The starting design is a 91-residue minibinder that lays its first and third helices against its target, a polymerase nucleotidyl transferase domain-containing protein. Every structure and every change in binding described here comes from computation, and none has been measured.

Target sequence: MGKKEQILLKIKNSIRQEDPNAEIILYGSRARGTSSKMFDWDILVLTDKSANINETEDNFRNYLYDIELETGQIISTLVYSKDYWNNILKFSSLYINVSNEGIRL

Starting design: NNIENLTSEEDGERRRRGRLLRVAVLAELKKFFAKQKADGLPYTDPKSVAALLAKIKALAKKYKVDSKTYAKVVKFTLALIKKKQAERLAQ

The two are predicted to dock like this:
Amino acid sequence: MGKKEQILLKIKNSIRQEDPNAEIILYGSRARGTSSKMFDWDILVLTDKSANINETEDNFRNYLYDIELETGQIISTLVYSKDYWNNILKFSSLYINVSNEGIRL
Amino acid sequence: NNIENLTSEEDGERRRRGRLLRVAVLAELKKFFAKQKADGLPYTDPKSVAALLAKIKALAKKYKVDSKTYAKVVKFTLALIKKKQAERLAQ
Repeated sequence: MGKKEQILLKIKNSIRQEDPNAEIILYGSRARGTSSKMFDWDILVLTDKSANINETEDNFRNYLYDIELETGQIISTLVYSKDYWNNILKFSSLYINVSNEGIRL
Repeated sequence: NNIENLTSEEDGERRRRGRLLRVAVLAELKKFFAKQKADGLPYTDPKSVAALLAKIKALAKKYKVDSKTYAKVVKFTLALIKKKQAERLAQ
């Protein structure tokens, strides 16, 4: 298993430990294959939880912070409910970019 | 499109500043853990943690990080220190 796949597996497992049903999508330069070693790992997390998205993000961030310290890699996340993503953000540039280049983990 | 631009710009700037703080704090944490180990001090040593938090506060001011983001970074940092100390004791 390569380094990219190992980091992504750690990210997936950490988020799924908090939210087993989360959809987890790599996007941005790492998904496009245009990254350098200095670019973030851009991760979109879509949760079934309807309550407080900020609290959900805080819970994921605790696990991800440990990975960042261990690997020296920076993991940038956006967390939305699936309903908000698919109904409110459907026409956003982010939604279009993720739809075109996103990699489901 | 124009609605997205207004919200996106503010969120983008806030996220950029928060990212700068998190990157700097991770570097400080790496040095902090190495120093505590070298000095034979627990990671949770109150004087050492207070000095680290003062550095984080200065970094938050330097990068003009909003108070809510700053509070989250402090919370996550303290939780990580406690976790690493527990791991150290279990070894």

Much of the site is a target helix on which Y65 and L69 offer a hydrophobic patch among the acids E57, D58, D66 and E68. From binder helix 1, R15, R19 and R22 form salt bridges with target E57, D40 and E68, respectively. Farther along, binder V23 meets target I74, while binder L26, L29 and F33 gather around the patch. Helix 3 adds F76 and L80 to this packing, pairs K72 with target D58, and pairs K83 and K84 with target D66.

Each variant is built from, and compared with, the best design so far, called the incumbent.

## Variant 1: L80F

Taken on its own, L80F appears binding-neutral in the prediction. In helix 3, the leucine rests against target Y65, D66 and L69. Phenylalanine keeps those neighbors and also reaches target N62. The position seems to have room for a larger hydrophobic group, but touching more of the target brings no evident benefit, and leucine stays.

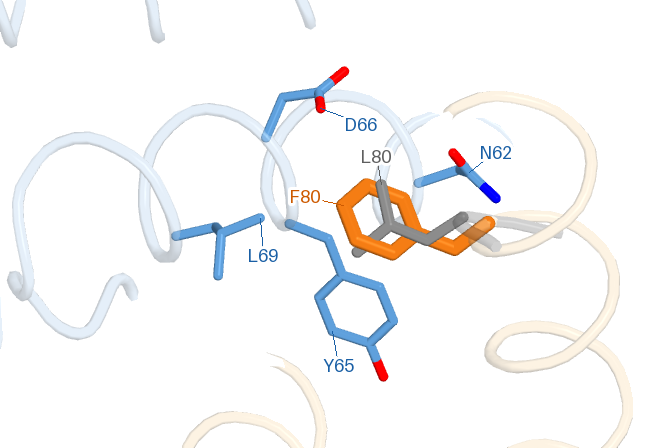
L80F beside target N62, Y65, D66 and L69, with the old side chain in gray, the new one in orange and target residues in blue. Here and below, any dashes link polar atoms that lie close in one sampled model; the description keeps to bonds found in a majority of the models.

## Variant 2: A38E

When A38E is modeled, the complex is essentially unaffected. Neither alanine nor glutamate at this helix 1 position makes lasting contact with the target, which probably explains why the added charge matters so little. The edit is not kept.

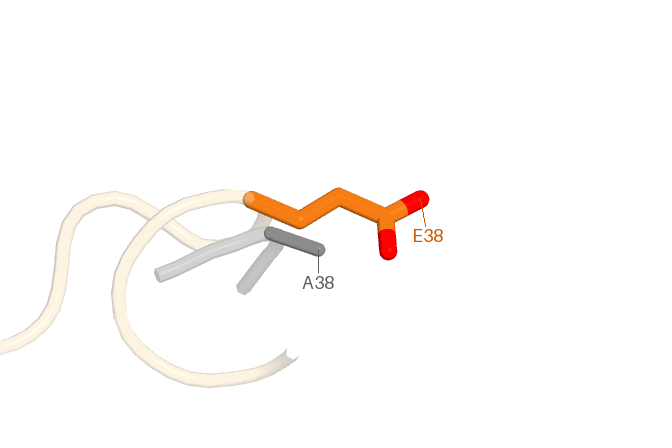
A38E, with no target residue near enough to be drawn.

## Variant 3: L26N

The L26N variant is expected to bind far more weakly than the incumbent and is dropped. In helix 1, L26 nestles against target Y65, E68 and L69. Asparagine is similar in size but polar, and its amide is presumably a poor partner for this largely hydrophobic spot. The variant cannot be placed reliably on the target, so its contacts are unknown.

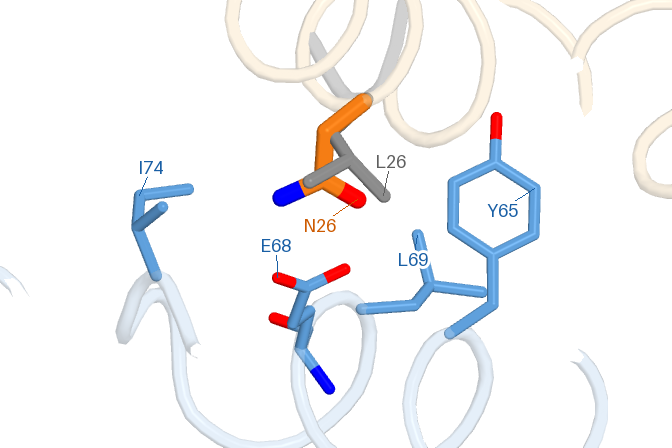
L26N laid onto the incumbent's pose, with target Y65, E68, L69 and I74.

## Variant 4: L26F

Binding after L26F is predicted to be far weaker. Phenylalanine preserves the hydrophobic character that leucine presents to target Y65 and L69, yet again no dependable pose emerges. Hydrophobicity alone is apparently insufficient, and the broad, rigid ring may not fit where the leucine does. L26 stays.

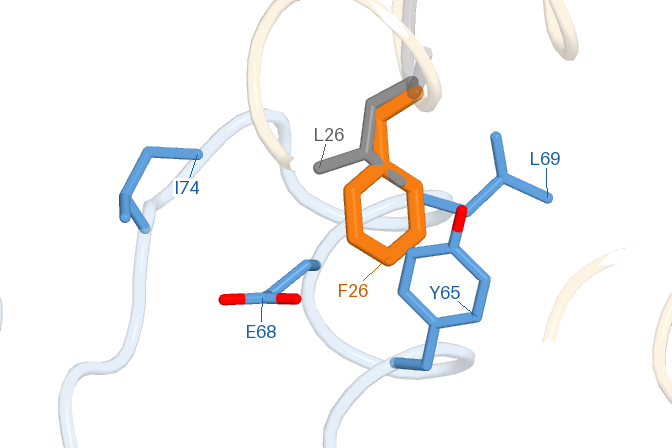
L26F superimposed on the incumbent's pose, next to target Y65, E68, L69 and I74.

## Variant 5: E4Y + L26M

Taken together, E4Y + L26M appear to disfavor binding in the model. Binder E4 lies in a loop and only grazes target S92, whereas L26 is well embedded in the interface. The variant's placement is too uncertain to read new contacts from it. Given the other edits at position 26, the flexible, unbranched methionine is the likelier cause, although neither edit is tested alone. Both are discarded.

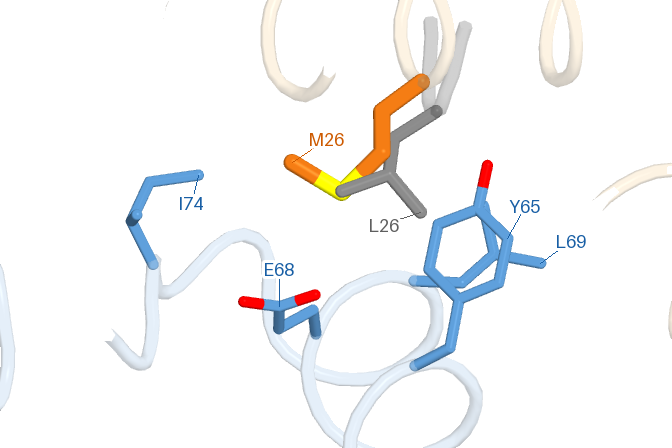
L26M with target Y65, E68, L69 and I74.

## Variant 6: K72N

Modeling K72N leaves the complex about as stable as before. The lysine in helix 3 lies against target D58 and forms a salt bridge with it, while the shorter, neutral asparagine hardly reaches that residue. This bridge seems to contribute little, as is common when charges can be equally well satisfied by water. The starting design remains the incumbent.

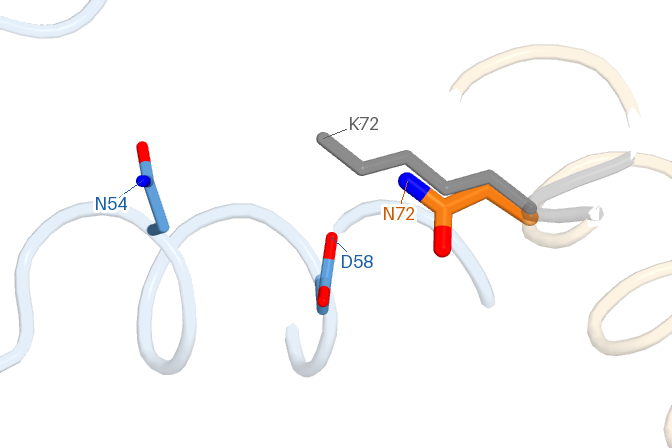
K72N near target N54 and D58.

## Variant 7: R22Q + K72N

The R22Q + K72N variant is predicted to show weaker binding than the incumbent and is set aside. Since K72N alone is neutral, suspicion falls on R22Q in helix 1. Although R22 sits near the like charge of target R61, it bridges to target E68, leans on Y65 and hydrogen bonds to the backbone of I75. Glutamine lacks both its charge and its reach, a plausible cause of the loss, though there is no trustworthy pose to confirm this.

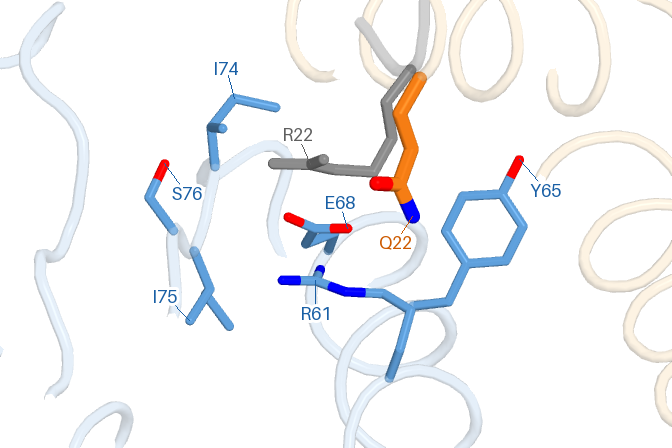
R22Q laid onto the incumbent's pose, among target R61, Y65, E68, I74, I75 and S76.

## Variant 8: F76K

Computed binding after F76K is far stronger. The phenylalanine in helix 3 lies among target D58, R61, N62 and Y65, mostly polar company for an aromatic ring. Lysine keeps contact with target Y65 and forms a salt bridge with D66. Its hydrocarbon stem and charged tip seem well suited to a spot where a tyrosine adjoins an acid.

The whole binder also shifts. Its D11 now hydrogen bonds to target N54, its R14 bridges to target D58, and its R15 settles against target E57. Meanwhile, binder L26, F33 and K72 lose their packing with target E68, L69 and D58, respectively. The gain may therefore owe something to the new pose as well as to the lysine itself. This variant becomes the incumbent.

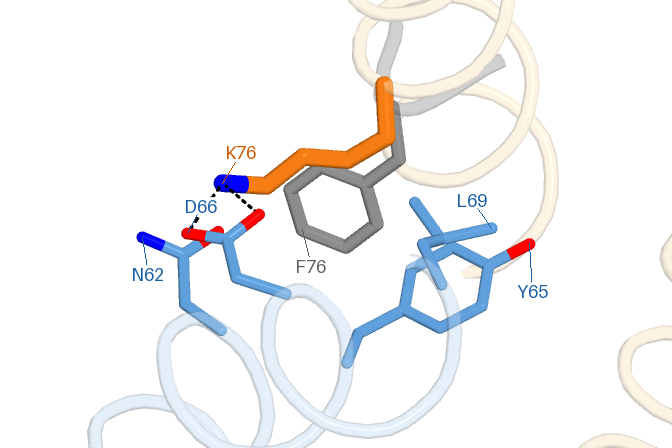
F76K with target N62, Y65, D66 and L69, the old binder laid onto the new pose.

## Variant 9: D11R

By itself, D11R is predicted to favor binding strongly. The aspartate in helix 1 offers only a hydrogen bond to target N54. Arginine also bonds to N54, and in addition it lies along target I53 and N54, forms a salt bridge with E57 and hydrogen bonds to the backbone of V79. A long cation probably suits this acidic region better, and it can span from the target's helix to a neighboring strand. Elsewhere, the backbone of binder I3 gains a hydrogen bond to target N54, while binder R15 gives up its packing against target E57. D11R is carried forward.

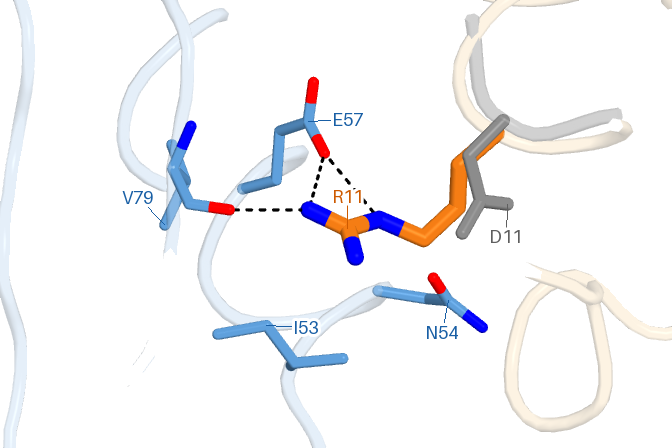
D11R with target I53, N54, E57 and V79.

## Variant 10: S8E + K72M

When S8E + K72M is modeled, the complex is stabilized. In helix 1, S8 has no persistent partner, whereas the longer glutamate reaches target Y80 and Y84. In helix 3, K72 by now only brushes target D58 and N62, and methionine instead fits against R61 and Y65, a reasonable setting for a flexible nonpolar chain.

Binder L6 and K68 also come to rest on target N54 and D58, respectively, and binder K76 gains a hydrogen bond to the backbone of target N62. Both edits add packing, so the credit cannot be assigned to either one. Both enter the incumbent.

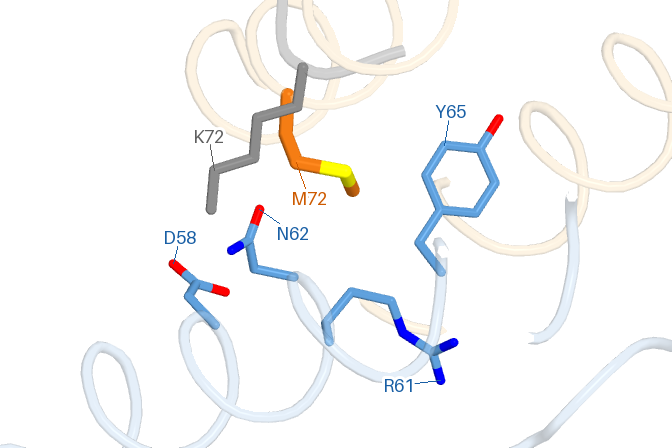
K72M with target D58, R61, N62 and Y65.

## Variant 11: L6H

The L6H variant is expected to bind on par with the incumbent. The leucine, in the loop before helix 1, touches target N54. Histidine loses that contact, and the backbone hydrogen bond from binder I3 to the same residue disappears too. These loop contacts thus seem dispensable. The edit is not adopted.

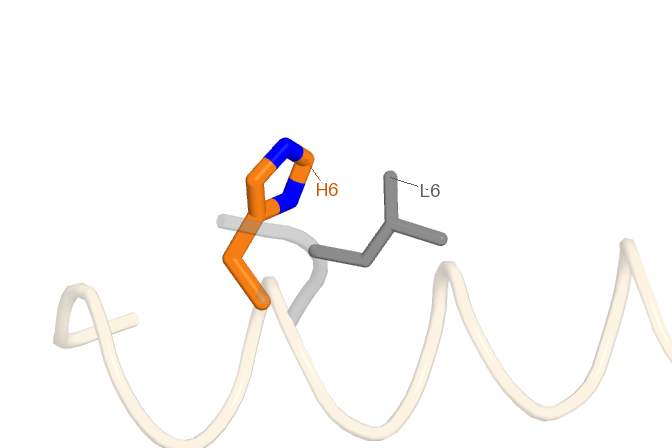
L6H with the old binder laid onto the new pose and no target residue close enough to show.

## Variant 12: S67D + T77V

Predicted binding after S67D + T77V is about the same. Both sit in helix 3, where position 67 has no stable target contact before or after. T77 has none in the incumbent either, and valine merely skims target Y65 and L69. Binder R22 gains packing against target E68, to no apparent advantage, and the incumbent stands.

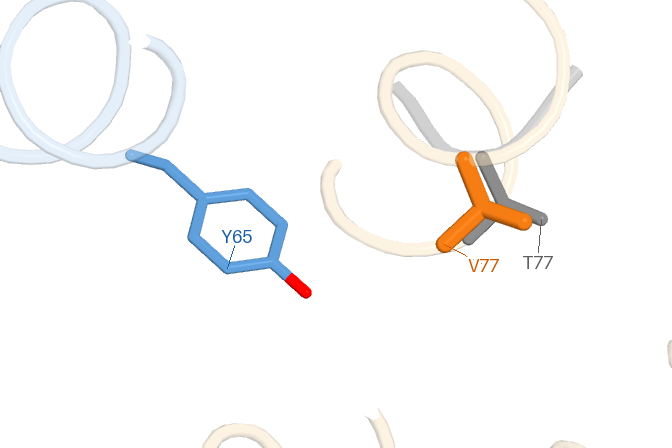
T77V beside target Y65.

## Variant 13: I3D

Taken alone, I3D appears neutral for modeled binding. This loop residue hydrogen bonds to target N54 through its backbone, while aspartate makes only glancing contact. Nearby interactions reshuffle: binder R11 lets go of target N54 as binder R14 bonds to it, and binder E4 and M72 meet target N52 and N62, respectively. The gains and losses may simply cancel. I3 is retained.

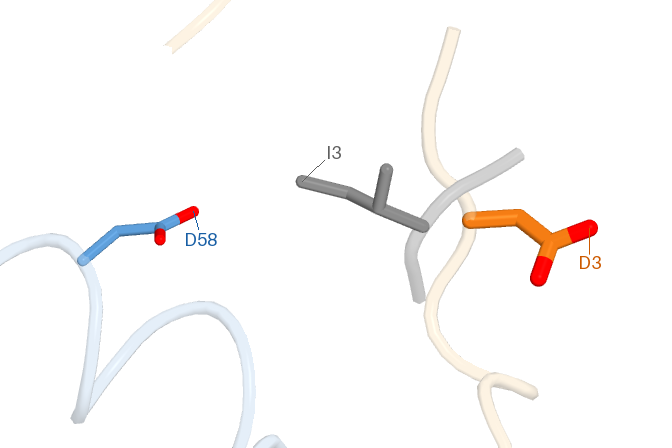
I3D with target D58.

## Variant 14: F32Y

With F32Y modeled, the stability of the complex is essentially unchanged. Neither ring at this helix 1 position engages the target consistently, so the added hydroxyl has no obvious partner there. The hydrogen bond to target N54 again passes from binder R11 to R14, suggesting that either can supply it. The edit is left behind.

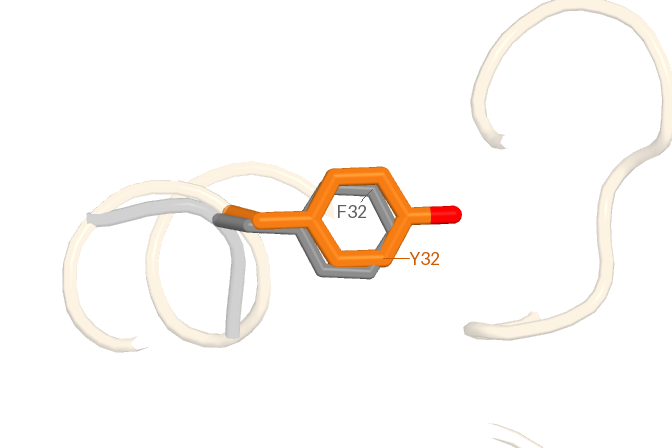
F32Y, with no target residue within drawing range.

## Variant 15: R15Y

The R15Y variant is predicted to bind far more weakly than the incumbent. The arginine in helix 1 forms a salt bridge with target E57 and lies against L78. Tyrosine trades these for packing with target R61, S76 and T77 and hydrogen bonds to the backbone of I75 and T77. At target N54, the packing from binder L6 and the hydrogen bond from R11 are lost, while the backbone of binder E4 gains a bond.

The new contacts look plentiful, but they apparently cannot replace a well-placed positive charge beside target E57. R15 stays.

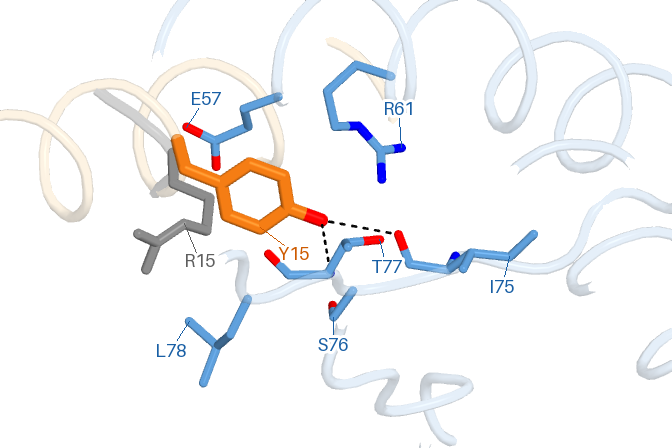
R15Y among target E57, R61, I75, S76, T77 and L78.

## Variant 16: E8H + R22K

Binding after E8H + R22K is computed to be weaker. Both edits lie in helix 1. Histidine touches target Y80 and Y84 as glutamate does, and lysine keeps the contact with target Y65 and the bridge to E68 but no longer lies against R61. Binder K76 loses its bond to the backbone of target N62, while binder E4 and M72 gain contacts with target N54 and N62, respectively.

These modest differences do not clearly explain the result. A preference for arginine's flat guanidinium group at position 22 would agree with variant 7, but E8H may contribute as well. Neither edit is kept.

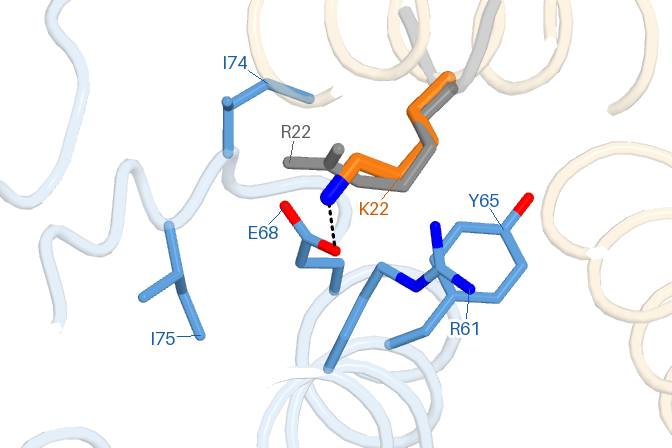
R22K with target R61, Y65, E68, I74 and I75.

## Variant 17: R15Y + K76H

In combination, R15Y + K76H are predicted to disfavor binding heavily. The tyrosine again abandons target E57 and L78 for R61 and the strand from I75 to T77. Histidine preserves hydrogen bonding to target N62 and packing with Y65 but, being mostly uncharged, offers D66 a hydrogen bond in place of a salt bridge. Binder I3 replaces L6 in packing against target N54. Because R15Y alone causes a large loss, the effect of K76H cannot be separated out. The incumbent is unchanged.

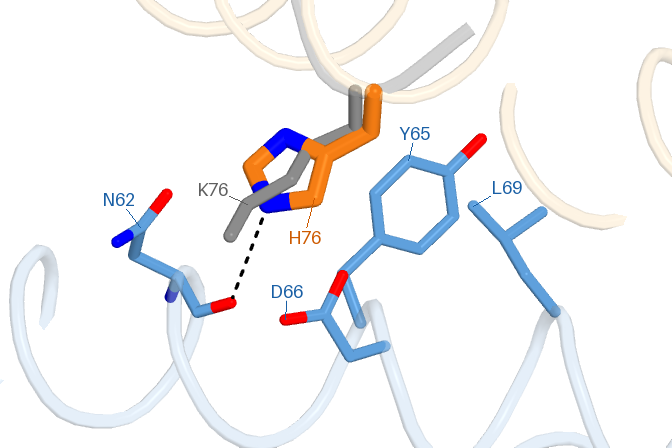
K76H with target N62, Y65, D66 and L69.

## What this target wants from a binder

The best design overall is variant 10, which carries S8E + D11R + K72M + F76K. It is predicted to bind far better than the start, and its interface is modeled with confidence.

Final design: NNIENLTEEERGERRRRGRLLRVAVLAELKKFFAKQKADGLPYTDPKSVAALLAKIKALAKKYKVDSKTYAMVVKKTLALIKKKQAERLAQ

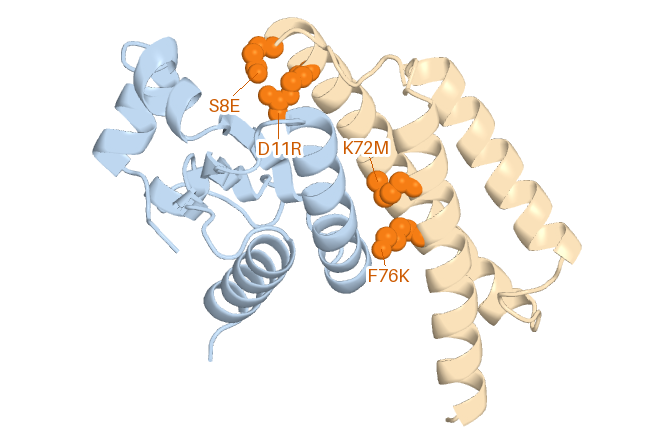
The final complex, with the target in pale blue, the binder in pale orange and the side chains that differ from the start as orange spheres.

The predictions favor long, positively charged side chains placed against particular target acids. Arginines at binder positions 11 and 15 converge on target E57, arginine at 22 pairs with target E68, and lysine at 76 pairs with target D66. Each also packs against the target's surface. Binder R14 and K68 add bridges to target D58, and binder R19 to target D40, although no edit tests them.

The hydrophobic part of the site appears to reward fit. Leucine is favored at binder position 26, where it ends up against target L69, G72 and I74, flanked by binder V23 and L80. Methionine at 72, against target R61 and Y65, and glutamate at 8, against target Y80 and Y84, are favored as a pair.

The predictions argue against asparagine or phenylalanine at binder position 26, tyrosine at 15, aspartate at 11 and phenylalanine at 76. Less directly, they also discourage methionine at 26 and replacing the arginine at 22. The edits tried at loop positions 3 and 6, and at positions with little or no target contact, leave predicted binding about where it was.